# Recognition of RusA by a Helical Minibinder

A tyrosine stood out on the modelled binding surface of RusA, a crossover junction endodeoxyribonuclease from Pseudomonadota. Its ring met the middle helix of a 63-residue, three-helix minibinder.

Target sequence: MKNGSLKAVFKDYLNTEHGAGKTKMKQNKIILPYPNPVLMPNRKHGRHWASVQQAKVKARQEAFLLSGSLNYTGGGLKITFYTPDARKRDLDNLLAAMKPALDGMAKAIGVDDAQFRPLLIDKVKAESRKDARVEIELMGQPENE

Starting binder: NELLDLLKEAVIELRKEGISDKDILQIIRRFLSMLLIQGKIKDPQELFNVYERVVEFMEEQEQ

In silico complex, binder last:
Amino acid sequence: MKNGSLKAVFKDYLNTEHGAGKTKMKQNKIILPYPNPVLMPNRKHGRHWASVQQAKVKARQEAFLLSGSLNYTGGGLKITFYTPDARKRDLDNLLAAMKPALDGMAKAIGVDDAQFRPLLIDKVKAESRKDARVEIELMGQPENE
Amino acid sequence: NELLDLLKEAVIELRKEGISDKDILQIIRRFLSMLLIQGKIKDPQELFNVYERVVEFMEEQEQ
Repeated sequence: MKNGSLKAVFKDYLNTEHGAGKTKMKQNKIILPYPNPVLMPNRKHGRHWASVQQAKVKARQEAFLLSGSLNYTGGGLKITFYTPDARKRDLDNLLAAMKPALDGMAKAIGVDDAQFRPLLIDKVKAESRKDARVEIELMGQPENE
Repeated sequence: NELLDLLKEAVIELRKEGISDKDILQIIRRFLSMLLIQGKIKDPQELFNVYERVVEFMEEQEQ
């Protein structure tokens, strides 16, 4: 059975990517996990403080790592929630749940998250529960025309 | 920590090739994100801690 070691995985990564020059194309879109439900606004937050904090840290760290490919040059974000089912979900609650992830993304890019403007937010029912996710796409600078 | 030692070694080699620290860190973040996406390491906190240790290592070498 063929086995990979961490060193072999890293060498393959470098070879296939030619070091820092992976695809040579700039990335304008990332995929993040669908927000943990515990991050949605609700009335029980005080009783679950530790689990909420753990979820925030996890979301921030995931977004920080996953944003490593983004080439942000300013402008807004298109945020599309692929929801796991047909239940009604308010977009403002979904956006609020994304705050830790947006903070992590901003840190990875090296900007203040206040620079992400405008925000276009939408939701789409995912094809299956396993496909639930958030897609963030860079819009570029706002249209002045 | 095998991942940390690997990445420290990579920093040294990439600097010898003339790659800037900024670009080296981007290479490292992309690799760590790949490990997370492929499920080879499940805990993002572990990966983030390794990243911070790599940053510390790079800052120490500048002094």

All structures and outcomes here came from a structural model and remain plausible predictions, untested by experiment. Each candidate was made from the running best and compared with it, and its substitutions were carried forward only if it took that place.

## 1. Positions 29 and 34

The first candidate put glutamine in place of Arg29 and isoleucine in place of Met34, middle-helix residues that touched target Phe64 and Tyr13, respectively. The pair was predicted to be harmless, and the starting design remained the running best. Gln29 hydrogen-bonded to the Phe64 backbone and Ile34 still met Tyr13, suggesting a roughly even exchange.

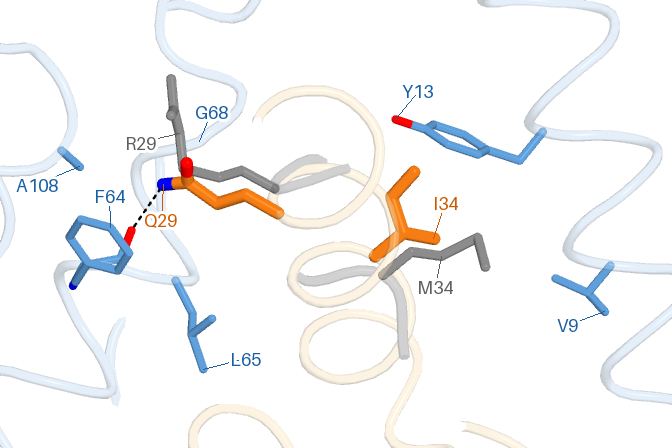
Binder Gln29 and Ile34 near target Tyr13, Phe64 and Gly68, with old side chains gray, new ones orange and target residues blue. Here and below, any dashes link polar atoms that lie close in one sampled model; only those that persist from model to model count as bonds in the text.

## 2. Positions 32 and 40

Histidine stood in place of Leu32, which met target Leu65, and tyrosine in place of Lys40, a loop residue grazing target Val9. The modelled interaction held steady. His32 kept the Leu65 contact and Tyr40 settled against Val9, a gain perhaps offset as binder Met34 left target Tyr13.

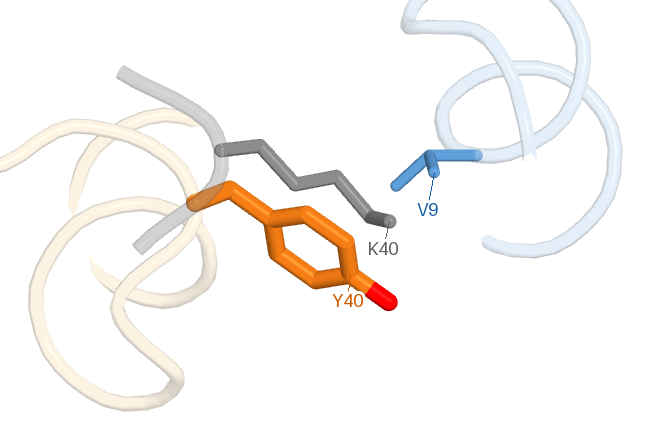
Tyrosine in place of binder Lys40, beside target Val9.

## 3. Positions 3 and 6

The binder's first helix received phenylalanine in place of Leu3 and serine in place of Leu6. Both leucines had touched target Leu6, the latter also Lys7 and Phe10. Predicted binding changed little. Ser6 retained only Lys7, but Phe3 reached Phe10 and may have compensated.

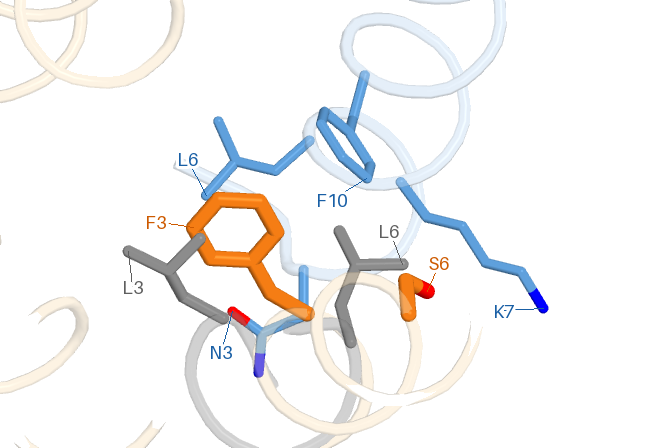
Binder substitutions Phe3 and Ser6 near target Leu6, Lys7 and Phe10.

## 4. Positions 40 and 44

Tyrosine in place of Lys40, near target Val9, returned with serine in place of Pro44, which rested against target Glu62 from the third helix. The modelled interaction got stronger, making this the running best. Tyr40 again engaged Val9, while Ser44 only skimmed the target. Removing proline may have relaxed the helix, but neither substitution was tested alone.

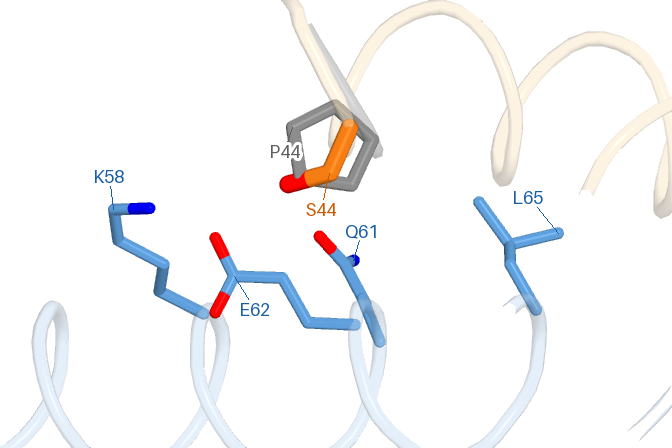
Serine in place of binder Pro44, near target Lys58, Gln61 and Glu62.

## 5. Position 51

Phenylalanine in place of Tyr51 removed a hydroxyl from a third-helix ring lying against target Phe64. This was predicted to be harmless and was not kept. The ring contact survived, so the hydroxyl seemed dispensable.

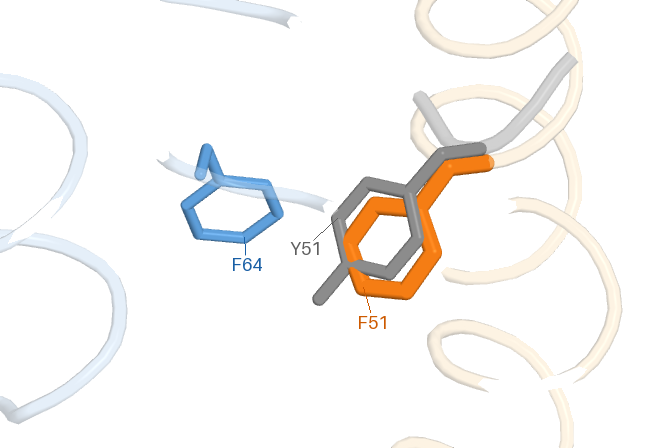
Phenylalanine in place of binder Tyr51, beside target Phe64.

## 6. Positions 6 and 31

Glutamine went in place of binder Leu6, which touched target Leu6, Lys7 and Phe10, and tryptophan in place of Phe31, which spanned target Val9, Phe10 and Tyr13. The modelled interaction weakened. Gln6 hydrogen-bonded to the Lys7 backbone but abandoned its nonpolar neighbours, and Trp31 lost Val9 and a backbone hydrogen bond to Tyr13. Poorer hydrophobic fit was the likely cost.

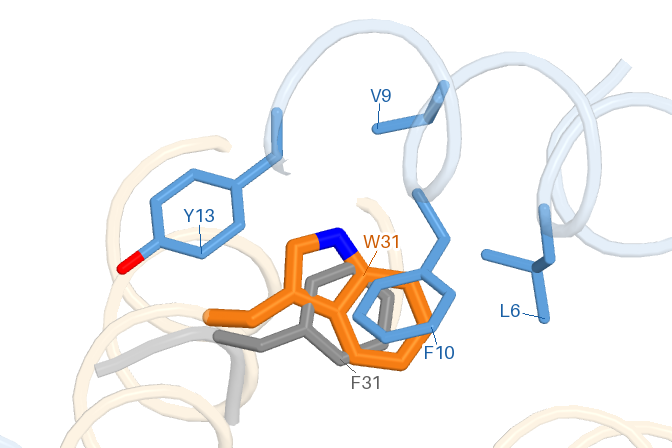
Tryptophan in place of binder Phe31, near target Val9, Phe10 and Tyr13.

## 7. Positions 2 and 35

This candidate had glutamine in place of Glu2, beside target Asn3, and arginine in place of Leu35, against target Leu6. Together they were predicted to be harmful. Gln2 kept its contact, but Arg35 hardly met the target and binder Tyr40 lost target Val9. A charge probably suited this nonpolar patch poorly.

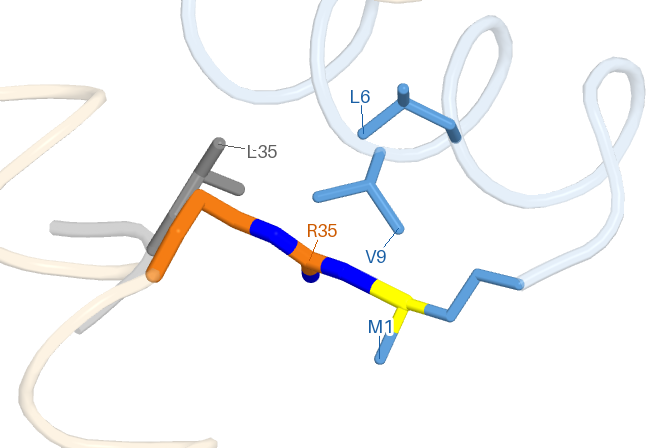
Arginine in place of binder Leu35, near target Met1, Leu6 and Val9.

## 8. Position 47

Alanine in place of Leu47 shortened a third-helix side chain touching target Leu65. The modelled interaction stayed about level. Ala47 scarcely reached Leu65, implying that this contact contributed little.

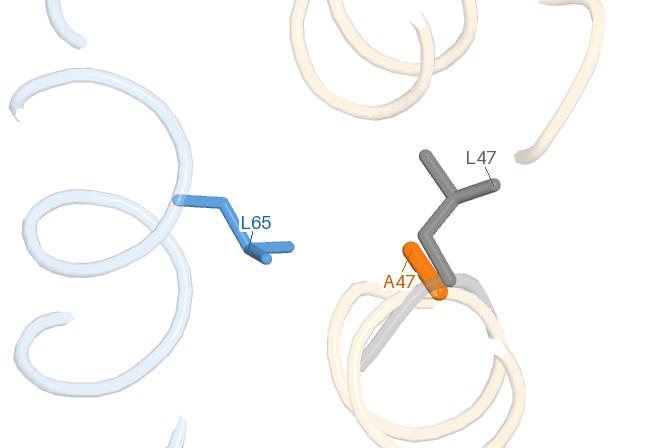
Alanine in place of binder Leu47, near target Leu65.

## 9. Positions 30 and 48

Aspartate came in place of Arg30 and tyrosine in place of Phe48. The arginine had touched target Tyr13, Gly68 and Ser69, with a salt bridge to Glu17 and a hydrogen bond to the Gly68 backbone; the phenylalanine had met target Gln61 and Phe64. The combination was predicted to be harmless. Asp30 largely withdrew, while Tyr48 added a hydrogen bond to target Lys107. Either the effects cancelled or arginine's polar contacts were worth little.

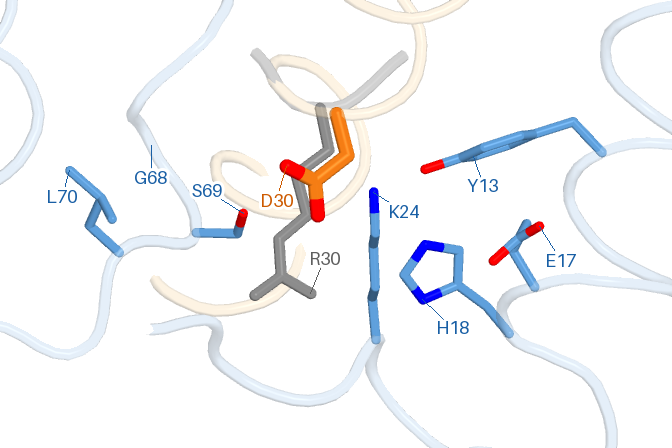
Aspartate in place of binder Arg30, near target Tyr13, Glu17 and Ser69.

## 10. Positions 30 and 33

Isoleucine in place of that same Arg30 accompanied glycine in place of Ser33, which touched target Leu65 and Leu66. Predicted to be helpful, both entered the running best. Ile30 lay against target Tyr13, Gly68 and Ser69 without the salt bridge, and Gly33 made little contact. Nonpolar cover for the tyrosine, extra room beside the leucines, or both could have been responsible.

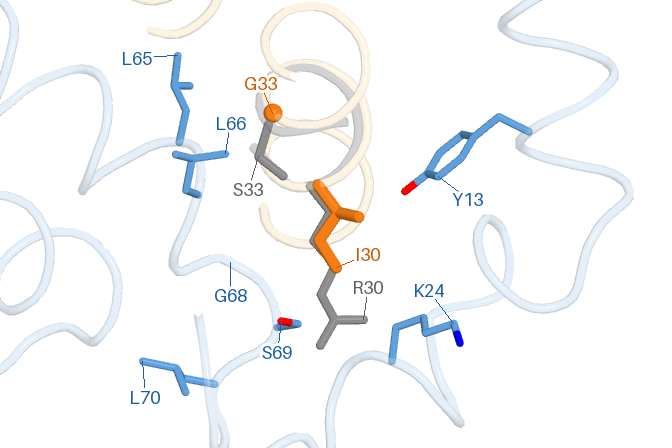
Binder substitutions Ile30 and Gly33 near target Tyr13, Leu65, Leu66 and Gly68.

## 11. Positions 26 and 48

Arginine was tried in place of Gln26, which hydrogen-bonded to the target Gly68 backbone, with tyrosine in place of Phe48, beside target Gln61 and Phe64. The modelled interaction strengthened, giving a new running best. Arg26 bonded to the backbones of target Met25, Gly68 and Leu70, and Tyr48 to target Lys107. Arginine's ability to donate hydrogen bonds to exposed carbonyls plausibly helped, although its share was not isolated.

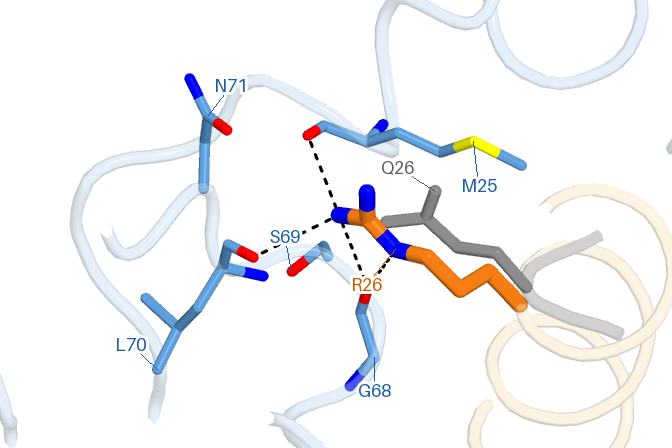
Arginine in place of binder Gln26, near target Met25, Gly68 and Leu70.

## 12. Positions 10 and 40

Valine in place of Ala10, against target Phe10, was paired with histidine in place of Tyr40, against target Lys2 and Val9. The result was a weaker modelled interaction. Val10 kept its partner, but His40 moved to target Met1, and binder Ser44 and Gln45 lost hydrogen bonds to target Gln61. Uncovering Val9 or crowding Phe10 may have unsettled the fit.

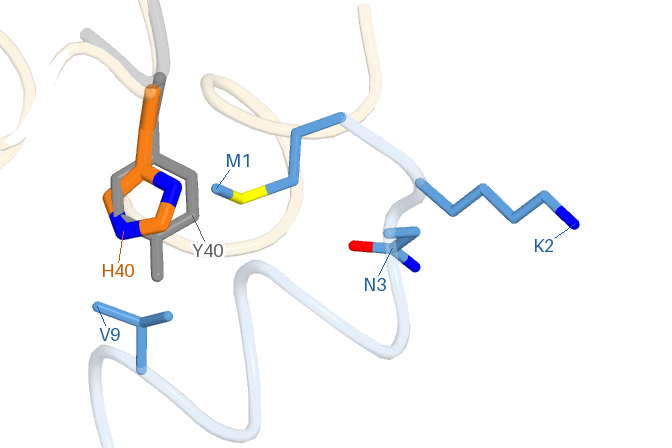
Histidine in place of binder Tyr40, near target Met1, Lys2 and Val9.

## 13. Positions 30 and 35

The middle helix took alanine in place of Ile30, which spanned target Tyr13, Gly68 and Ser69, and phenylalanine in place of Leu35, beside target Leu6. This was predicted to be very harmful. Phe35 still met Leu6, but Ala30 retained only Gly68, and binder Arg26 lost its bonds to target Met25 and Gly68. Isoleucine's bulk may have supported that neighbouring network.

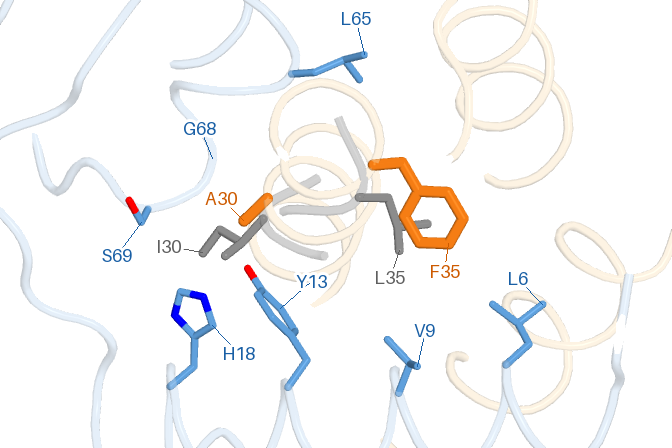
Binder substitutions Ala30 and Phe35 near target Leu6, Tyr13 and Gly68.

## 14. Position 29

Isoleucine in place of Arg29 altered a contact with target Phe64. The substitution was predicted to be helpful and joined the running best. Ile29 touched both Phe64 and target Leu65, while binder Arg26 traded its bond to target Met25 for bonds to the Ala108 and Ile109 backbones. A branched hydrocarbon probably matched this patch better than arginine or glutamine had.

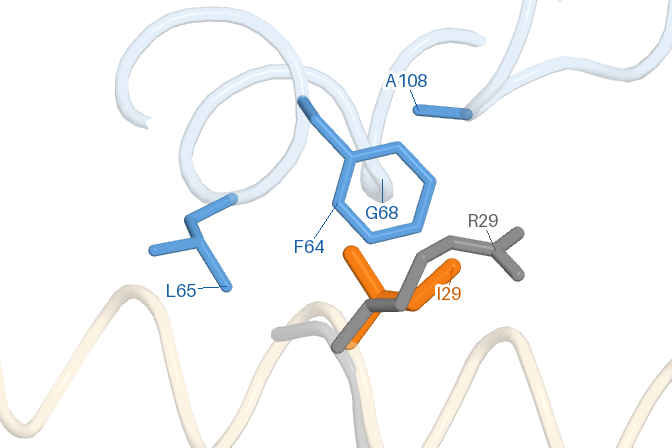
Isoleucine in place of binder Arg29, near target Phe64 and Leu65.

## 15. Position 34

Isoleucine in place of Met34, a neighbour of target Tyr13, now appeared alone. The modelled interaction became far weaker, and the binder could not be placed reliably. Since the first candidate had tolerated this substitution, its effect apparently depended on the surrounding sequence; no contacts were available to explain why.

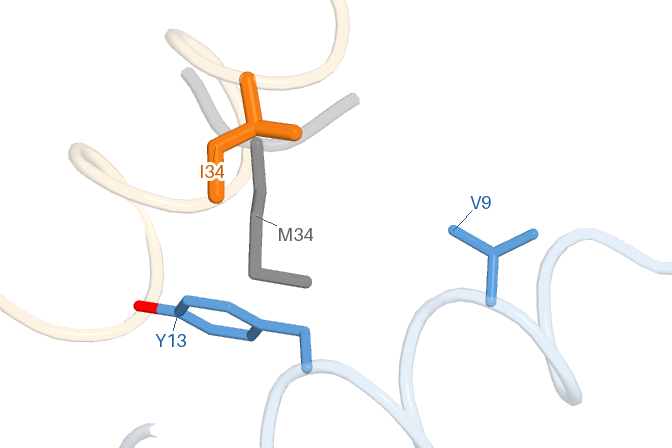
Isoleucine in place of binder Met34, with target Val9 and Tyr13.

## 16. Positions 6 and 31

Methionines stood in place of binder Leu6, against target Leu6 and Lys7, and binder Phe31, against target Val9, Phe10 and Tyr13. The pair was predicted to be severely harmful, leaving no trustworthy arrangement of the complex. A flexible chain may have been a poor replacement for the ring, though either substitution could have contributed.

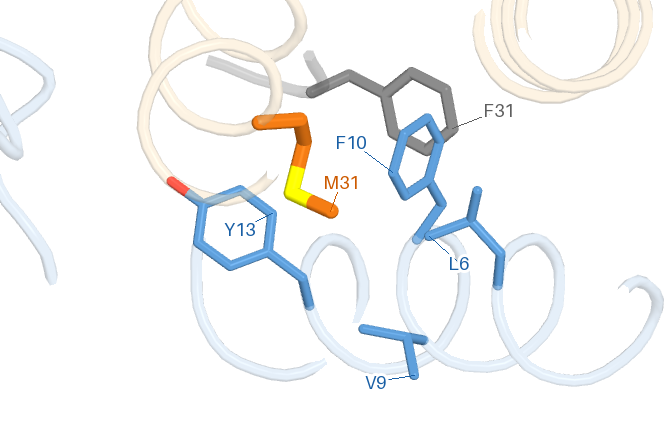
Methionine in place of binder Phe31, with target Val9, Phe10 and Tyr13.

## 17. Positions 33 and 48

Isoleucine went in place of Gly33, which brushed target Leu65 and Leu66, and leucine in place of Tyr48, which met target Gln61 and Phe64. The modelled interaction got much weaker. The binder shifted, with Ile33 against Leu66 and Leu48 against target Glu62 and Leu66. Added bulk at the glycine site, loss of the ring, or both probably displaced it.

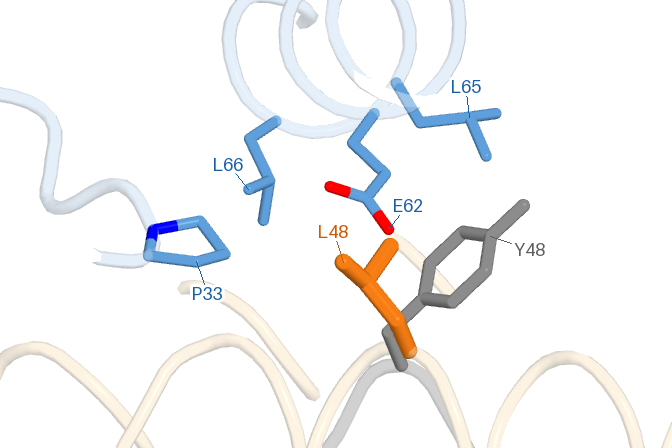
Leucine in place of binder Tyr48 near target Glu62 and Leu66, with the old binder laid onto the new pose.

## 18. Positions 2 and 40

Asparagine in place of Glu2, which grazed target Asn3, Gly4 and Lys7, came with histidine in place of Tyr40, against target Val9. The modelled interaction weakened sharply, and no dependable pose emerged. Both candidates bearing His40 had thus fared worse, which cast suspicion on losing the tyrosine without proving it responsible.

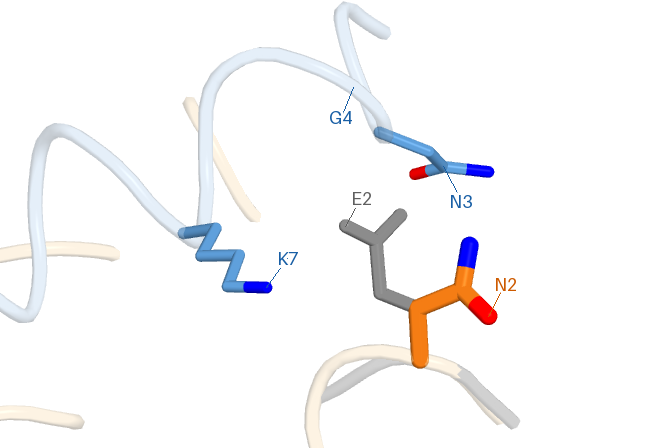
Asparagine in place of binder Glu2 near target Asn3, Gly4 and Lys7, with the variant laid onto the earlier design's pose.

## What the predictions favored

Candidate 14 was the overall best, with a confidently modelled interface and predicted binding far stronger than at the start. It carried Arg26, Ile29, Ile30, Gly33, Tyr40, Ser44 and Tyr48.

Final binder: NELLDLLKEAVIELRKEGISDKDILRIIIIFLGMLLIQGYIKDSQELYNVYERVVEFMEEQEQ

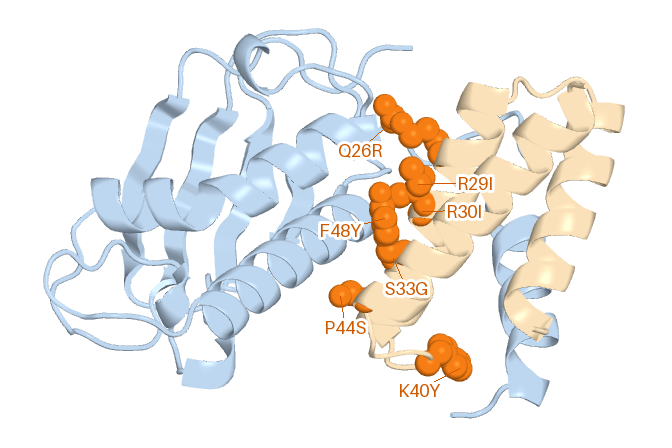
The final complex, with the target pale blue, the binder pale orange and side chains differing from the start as orange spheres.

The predictions favored a largely nonpolar middle helix bridging two target patches. Binder Ile30, Phe31, Met34 and Leu35 covered the stretch from target Leu6 to Tyr13, while binder Ile29, the only substitution to help alone, met target Phe64 and Leu65. Around this core, the preferred designs had arginine at binder position 26 to reach target backbone groups, small residues at 33 and 44, and tyrosines at 40 and 48 against target Val9 and Phe64, respectively. Binder positions 32, 47 and 51 tolerated the changes tried.

The predictions argued against isoleucine at binder position 34 in the final setting. With less certainty, because the substitutions came in pairs, they also discouraged replacing Phe31 or Leu35, shrinking Ile30 to alanine, adding bulk at 33, putting histidine at 40 and removing the ring at 48.